Designing a minibinder for a cold shock domain-containing protein

Target, from an Actinomycetaceae cold shock domain-containing protein: MPKGKVKFFDEKKGFGFIAGDDGQEVYLPETSVPLGVRLRAGTRVEYGIGDTRRGPAALQVTVIEKQKSLAAANRRSAEDMVPLIEDLIKILDHASTSLRRGRYPEGGARIAQALRALAEDFDVSSY

Starting binder: SKSLLEREGEARVASMNEREVLREERRLRRRLRAAVRRGDALESFETRVRLHPASVQLNAVRAAQ

A model of the two together, with the target as the first chain:
């Protein structure tokens, strides 16, 4: 079956278009959208093509799910994050004491790596 | 985007089979308990970071069976 990307879908007007991987643009009627599915510009789809009086139109459209990124699949649970955050609070609290005295703490490289280590777990764009 | 700590942890376990990952996880848990006991927050943090990719690799190895 052909594959492509939704070029747009106007929910108010009930239609859109698919930009096929073969270079063909195909009319996408609302009736071809699966129940409970919301199609947006850029959604990857697999579809059939049927001939209508208005030209070719998409049939039996299904969403091709992308594999989750490795980062998203590997995100720590909230339960696992709690002790990491508690340790980080202790690390930062100790660092703050040194900084109040005008000095950076020993082990700055290790502190820097600790600050970087949880960035992806919090980064919403990774999910 | 990933820190060096995370990348090193992932690389260490990436080629491990189930037995090797379980041994590594056990080693890291012993290390973690020792760090927590002595209040070494940096060591316990670093060890917890390394435990995550070991768990991910274990799940991946088991899923492939």
């Amino acid at each position: 079956m052909p594959k492509g990307k939704v070029k747009f879908f106007d929910e108010k007007k009930g239609f859109g278009f698919i930009a096929g991987d073969d270079g063909q643009e195909v009319y996408l009627p609302e009736t071809s959208v699966p129940l409970g599915v919301r199609l947006r510009a850029g959604t990857r789809v697999e579809y059939g093509i049927g001939d209508t009086r208005r030209g070719p139109a998409a049939l039996q459209v299904t969403v091709i799910e992308k594999q989750k990124s490795l980062a998203a699949a590997n995100r720590r649970s909230a339960e696992d994050m709690v002790p990491l955050i508690e340790d980080l609070i202790k690390i930062l609290d100790h660092a703050s004491t040194s900084l109040r005295r005008g000095r950076y703490p020993e082990g700055g490289a290790r502190i820097a790596q600790a600050l970087r280590a949880l960035a992806e777990d919090f980064d919403v764009s990774s999910y | 985007s990933k820190s060096l700590l995370e990348r090193e942890g992932e690389a260490r376990v990436a080629s491990m089979n189930e037995r090797e990952v379980l041994r590594e996880e056990r080693r890291l848990r012993r290390r973690l308990r020792a760090a927590v006991r002595r209040g070494d927050a940096l060591e316990s943090f670093e060890t917890r970071v390394r435990l995550h990719p070991a768990s991910v690799q274990l799940n991946a190895v088991r899923a492939a069976q």

The site is a mostly helical surface where the target's nonpolar L84, L88, I91, I111, A114, A117 and L118 lie among charged residues, including R76, D87, R110, E120 and D121. The binder meets it with helix 3, the start of helix 1 and the N-terminal loop. Below, residues numbered up to 65 belong to the binder, and all higher numbers belong to the target. Every structure and outcome is computed, and none was measured in a laboratory.

1. Q: The binder's F45, on helix 3, rests against the target's L84, D87, L88, I91, A114, A117 and L118, with a backbone hydrogen bond to D87. What does F45R do? A: Predicted binding is greatly reduced, and the mutant cannot be placed on the target with confidence. This largely nonpolar pocket probably suits an aromatic ring far better than a charged group, which is costly to remove from water.

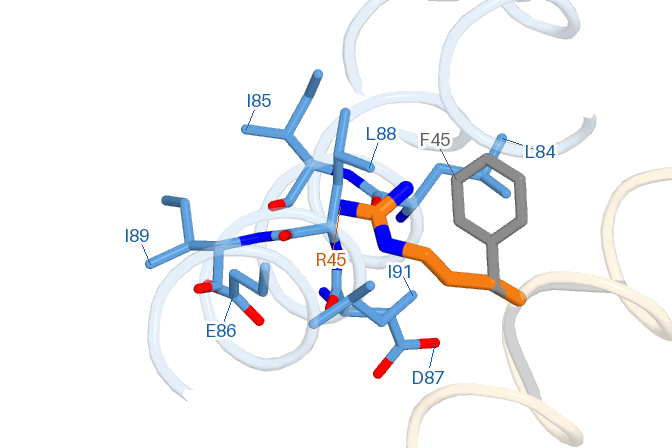
F45R laid onto the earlier pose near the target's L84, D87, L88 and I91, with the old side chain gray, the new one orange and target residues blue. In every panel, a dashed line is a polar contact in that particular model; the description keeps to bonds found in a majority of the models.

2. Q: L4, on helix 1, makes a backbone hydrogen bond to the target's Q113. How does L4T fare? A: Predicted binding is essentially unchanged. T4 only grazes Q113, and L42 loses contact with I111, suggesting that neither interaction is essential. The replacement is not kept.

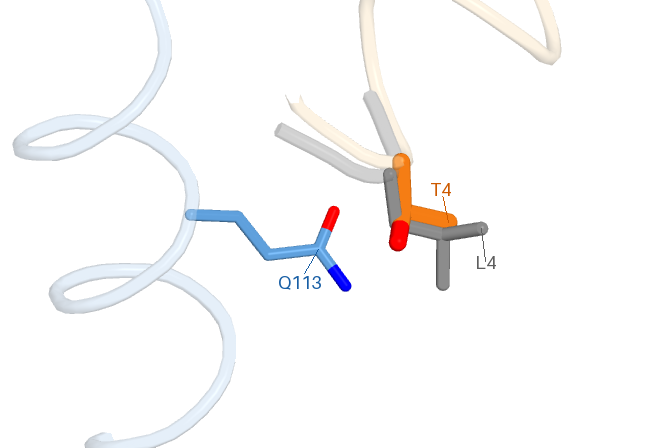
L4T beside the target's Q113.

3. Q: S3, in the N-terminal loop, touches the target's R116, while L42 on helix 3 lies against I91, R110 and I111. What follows from S3R+L42Y? A: The mutant is expected to be a weaker binder. Y42 keeps leucine's partners and A41 gains contact with D87, but R3 finds no lasting partner. The L4–Q113 hydrogen bond, E6–A117 contact and E43–R110 salt bridge disappear. Either larger side chain could have shifted the binder.

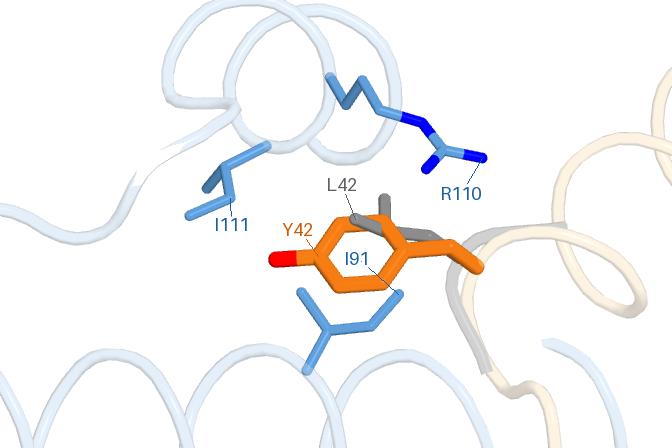
L42Y with the target's I91, R110 and I111.

4. Q: E46, on helix 3, forms a salt bridge with the target's R110. What is the effect of E46D? A: The predicted effect is negative. D46 hardly reaches R110, and although A41 now meets I91, the S3–R116 and L4–Q113 contacts are lost. Aspartate keeps the charge but is one carbon shorter, so reach seems to matter here.

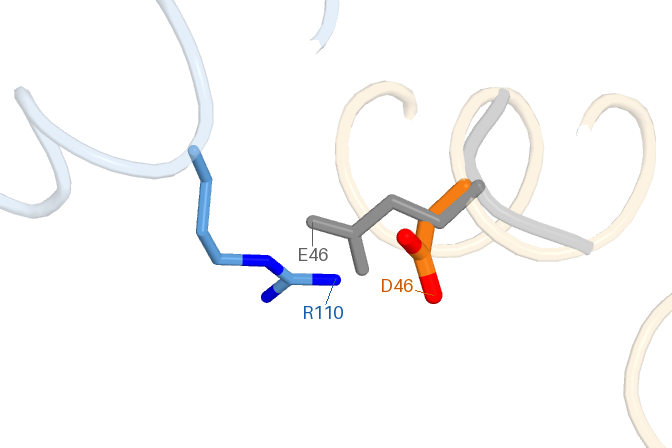
E46D beside the target's R110.

5. Q: Glutamine has glutamate's length without its charge. How does E46Q do at the same salt bridge to R110? A: It brings a large predicted loss, and no reliable bound arrangement emerges. Together with the aspartate result, this suggests that R110 is best served by a side chain with both negative charge and sufficient length.

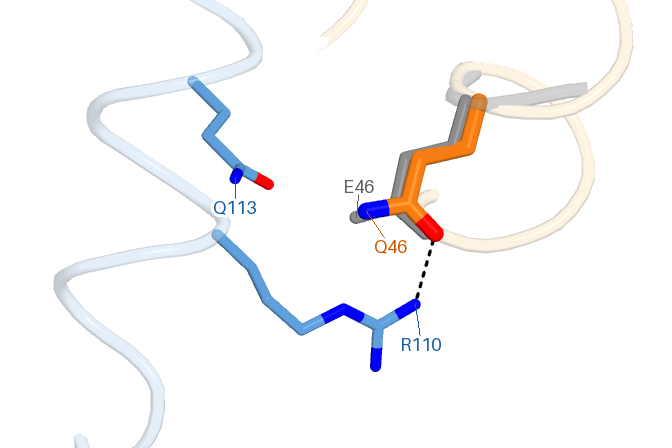
E46Q with the target's R110 and Q113.

6. Q: V49, on helix 3, only brushes the target's R76, L84 and A117. What happens with V49P? A: It is predicted to impair binding severely, leaving the binder's placement uncertain. Proline lacks the backbone amide hydrogen that a helix uses for hydrogen bonding, so it probably distorts the helix carrying F45 and E46.

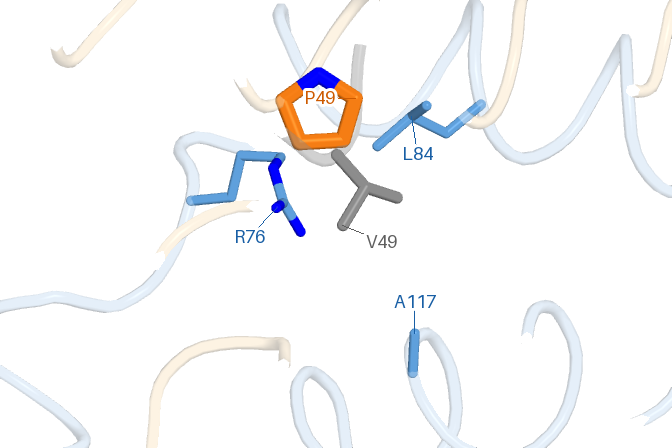
V49P with the target's R76, L84 and A117.

7. Q: On helix 3, E43 forms a salt bridge with the target's R110, and F45 fills the nonpolar pocket. What does E43W+F45L do? A: Predicted binding is reduced. W43 leans on R110 without pairing charges, while L45 keeps L84, L88, I91 and A114 but loses D87, A117 and L118. New contacts elsewhere, including V49 with Q113, do not make up the difference. An underfilled pocket, the missing salt bridge or both may be responsible.

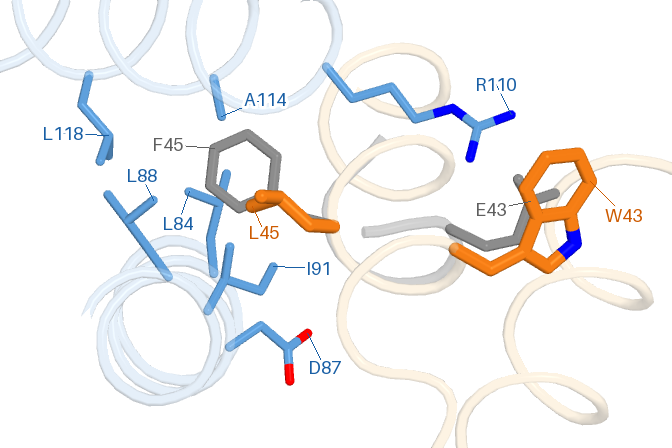
E43W+F45L with target residues including L84, L88, I91, R110 and A114.

8. Q: E6, on helix 1, touches the target's A117 and sits near the similarly charged D121. How does E6M fare? A: The predicted effect is neutral. M6 makes only glancing contact with R76 and A117, and L42 loses I111. Removing the repulsion without gaining a firm contact is apparently not enough, and the starting sequence remains the best design so far.

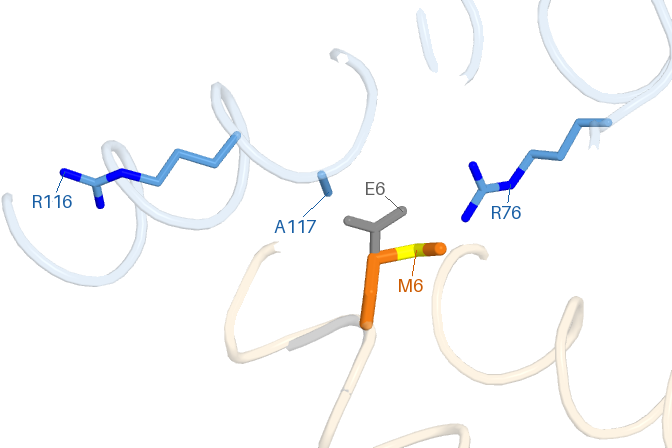
E6M with the target's R76, R116 and A117.

9. Q: L42 lies against the target's I91, R110 and I111. What comes of L42I? A: Predicted binding is about the same. I42 touches the same residues, so this patch seems to accept either branching pattern in a nonpolar side chain of this size. Leucine stays.

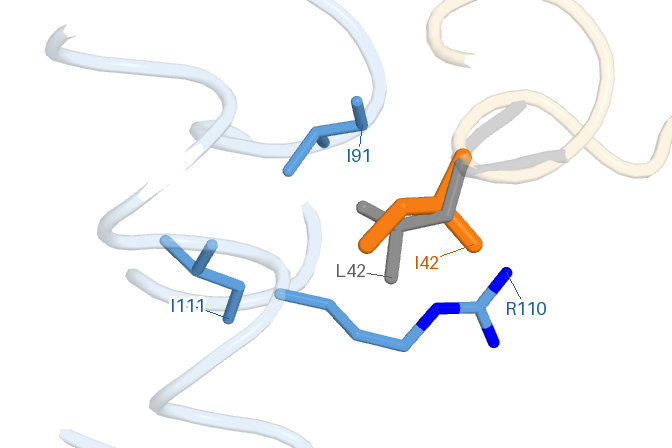
L42I with the target's I91, R110 and I111.

10. Q: E43 pairs with the target's R110, while R50, also on helix 3, has no regular target partner. What does E43D+R50K do? A: There is no clear predicted gain or loss, and neither replacement is kept. D43 scarcely touches R110, and K50 remains without a partner. The salt bridge from position 43 appears more dispensable than the one from position 46.

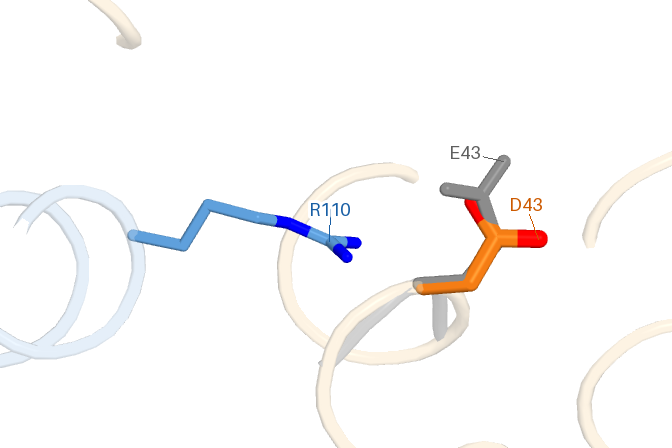
E43D beside the target's R110.

11. Q: E46F puts an aromatic ring where E46 pairs with the target's R110. What is the result? A: A weaker binder is expected. F46 lies against R110, Q113 and A114, but the salt bridge is gone, as are the S3–R116, L4–Q113 and E6–A117 contacts. The added packing may partly offset the missing charge, which would explain a milder predicted loss than with glutamine.

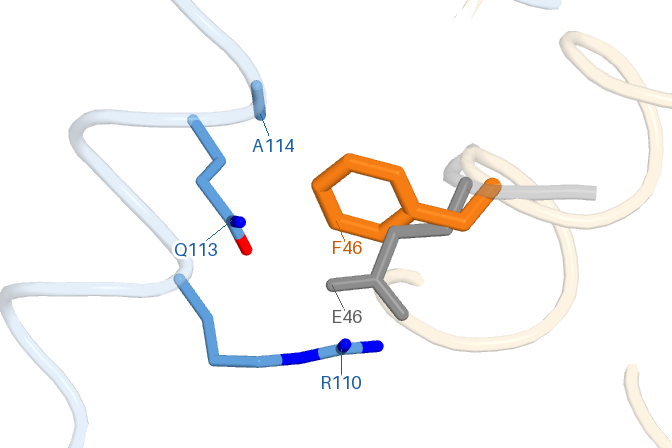
E46F with the target's R110, Q113 and A114.

12. Q: E6 touches the target's A117, with D121 nearby. How does E6T fare? A: Predicted binding is improved. T6 sits against E120 and hydrogen bonds to it, while S3 gains contact with A117 and a backbone hydrogen bond to E120. Meanwhile L42 loses I111, and F45 loses L88 and A117. Since methionine also removed the charge, the benefit probably comes from the new hydrogen bonds that a short hydroxyl side chain allows. This mutant becomes the best design so far.

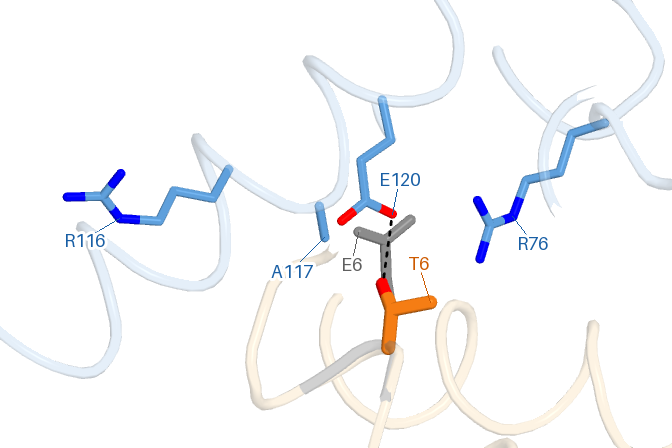
E6T with the target's R76, R116, A117 and E120.

13. Q: G9, on helix 1, has no lasting contact with the target. What does G9A do? A: Predicted binding is unchanged, and A9 likewise stays clear of the target. Alanine generally favors helices more than glycine does, but no benefit shows here, so G9 is retained.

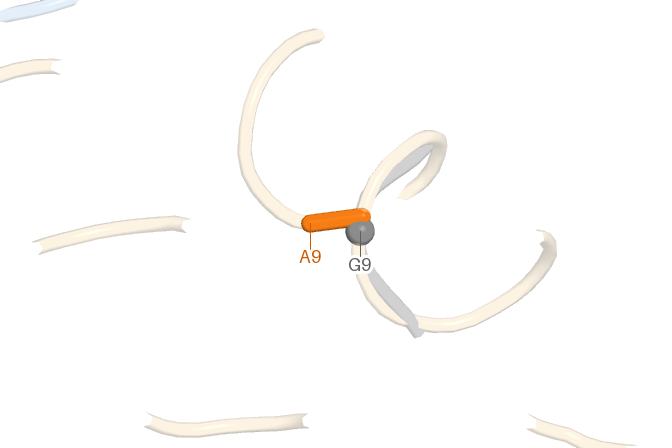
G9A, with no target residue close enough to draw.

14. Q: T6 hydrogen bonds to the target's E120, and L42 now touches I91 and R110. What follows from T6K+L42E? A: The predicted effect is strongly negative. K6 forms a salt bridge with E120 but sits near the positive R76. E42 touches I91 and pairs with R110, while the E43–R110 bridge and L4–Q113 hydrogen bond vanish. Repulsion from R76, or a charge against nonpolar I91, may outweigh the new bridges, though the two replacements cannot be judged separately.

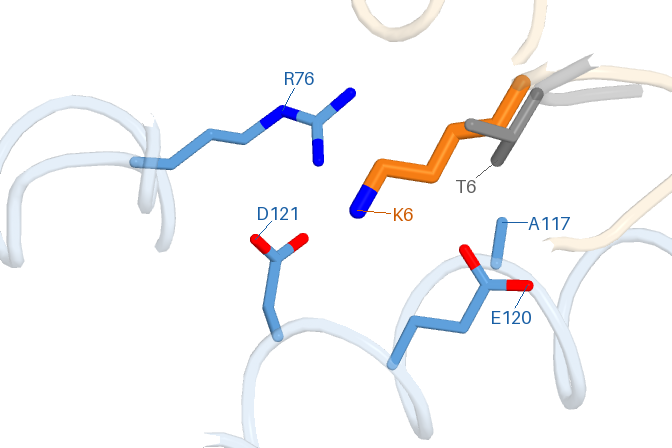
T6K with the target's R76, A117, E120 and D121.

15. Q: L42M places an unbranched side chain where leucine meets the target's I91 and R110. What happens? A: The result is a predicted gain. M42 keeps those partners and reaches I111, and F45 regains L88, although the E43–R110 bridge and T6's packing against E120 are lost. Isoleucine touched I111 too without benefit, so methionine's flexibility may simply allow a better fit. L42M joins E6T in the best design so far.

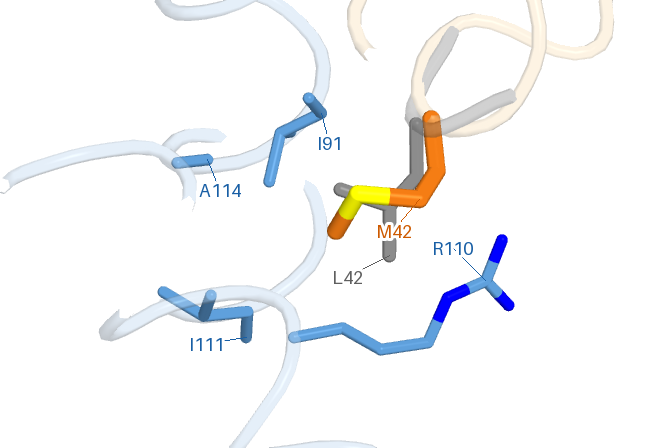
L42M with the target's I91, R110, I111 and A114.

16. Q: E25 and R31 lie on helix 2, and neither consistently touches the target. What does E25Q+R31A do? A: It is predicted to improve binding. Neither new residue engages the target, but S3 gains a hydrogen bond to Q113 and the E43–R110 bridge returns. The effect is presumably indirect, and the contacts do not reveal its cause or which replacement matters. Both are carried forward.

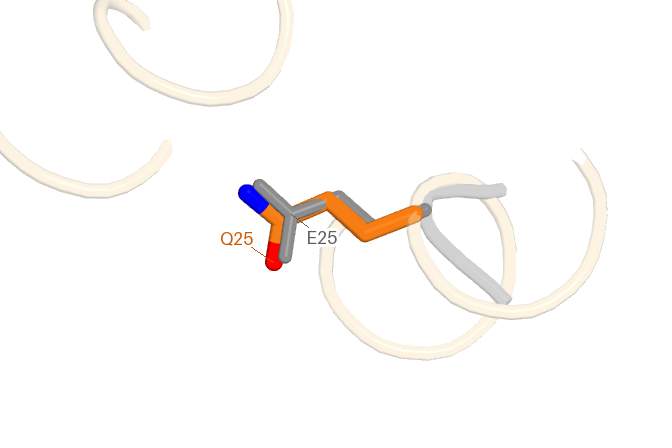
E25Q, with no target residue near enough to show.

17. Q: K2, in the N-terminal loop, rests against the target's E120, and E43 pairs with R110. How does K2R+E43D fare? A: Predicted binding is effectively unchanged. R2 forms a salt bridge with E120, and D43 maintains the one with R110. A charge pair near a chain end may add little because water competes for both partners. Neither replacement is kept.

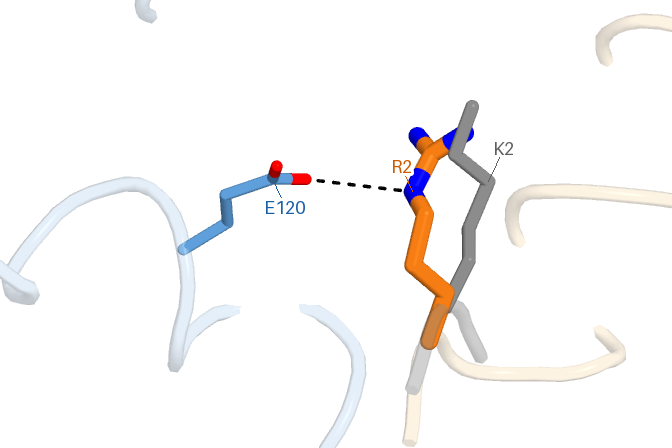
K2R beside the target's E120.

The best design overall carries E6T+E25Q+R31A+L42M. Its interface is modelled with confidence, and it is expected to be a much stronger binder than the starting design.

Final binder: SKSLLTREGEARVASMNEREVLREQRRLRRALRAAVRRGDAMESFETRVRLHPASVQLNAVRAAQ

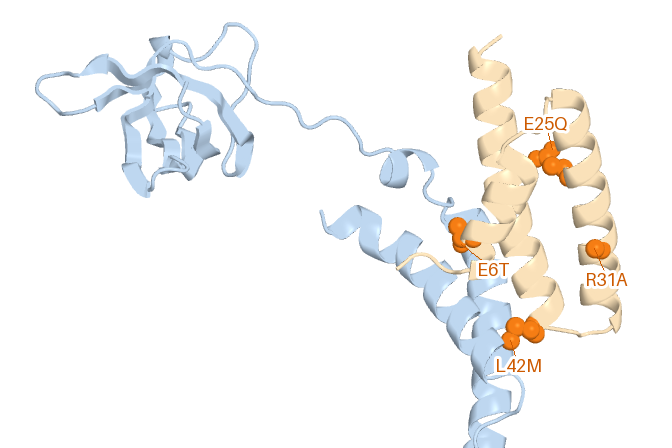
The whole final complex, with the target pale blue, the binder pale orange and side chains that differ from the start shown as orange spheres.

The predictions favor an unbroken helix 3 with a nonpolar center: phenylalanine at position 45 in the pocket formed by the target's L84, L88, I91, A114 and L118, and flexible methionine at 42 against I91, R110 and I111. Beside these they favor glutamate at 46 to pair with R110, whereas position 43 accepts either acidic side chain. The binder's S44 and R48 bond to D87, and H52 meets N74 and R76, though these positions were never varied. Near the N-terminus, the preferred design uses small hydroxyl residues, S3 and T6, by the target's Q113 to E120 stretch. Away from the interface, Q25 and A31 are favored as a pair.

The predictions argue against arginine in the pocket, proline within helix 3, and shortening or neutralizing E46. Less certainly, because each was tried only alongside another replacement, they disfavor arginine at 3, lysine at 6, tyrosine or glutamate at 42, tryptophan at 43 and leucine at 45. A new salt bridge does not by itself ensure a predicted gain against this target.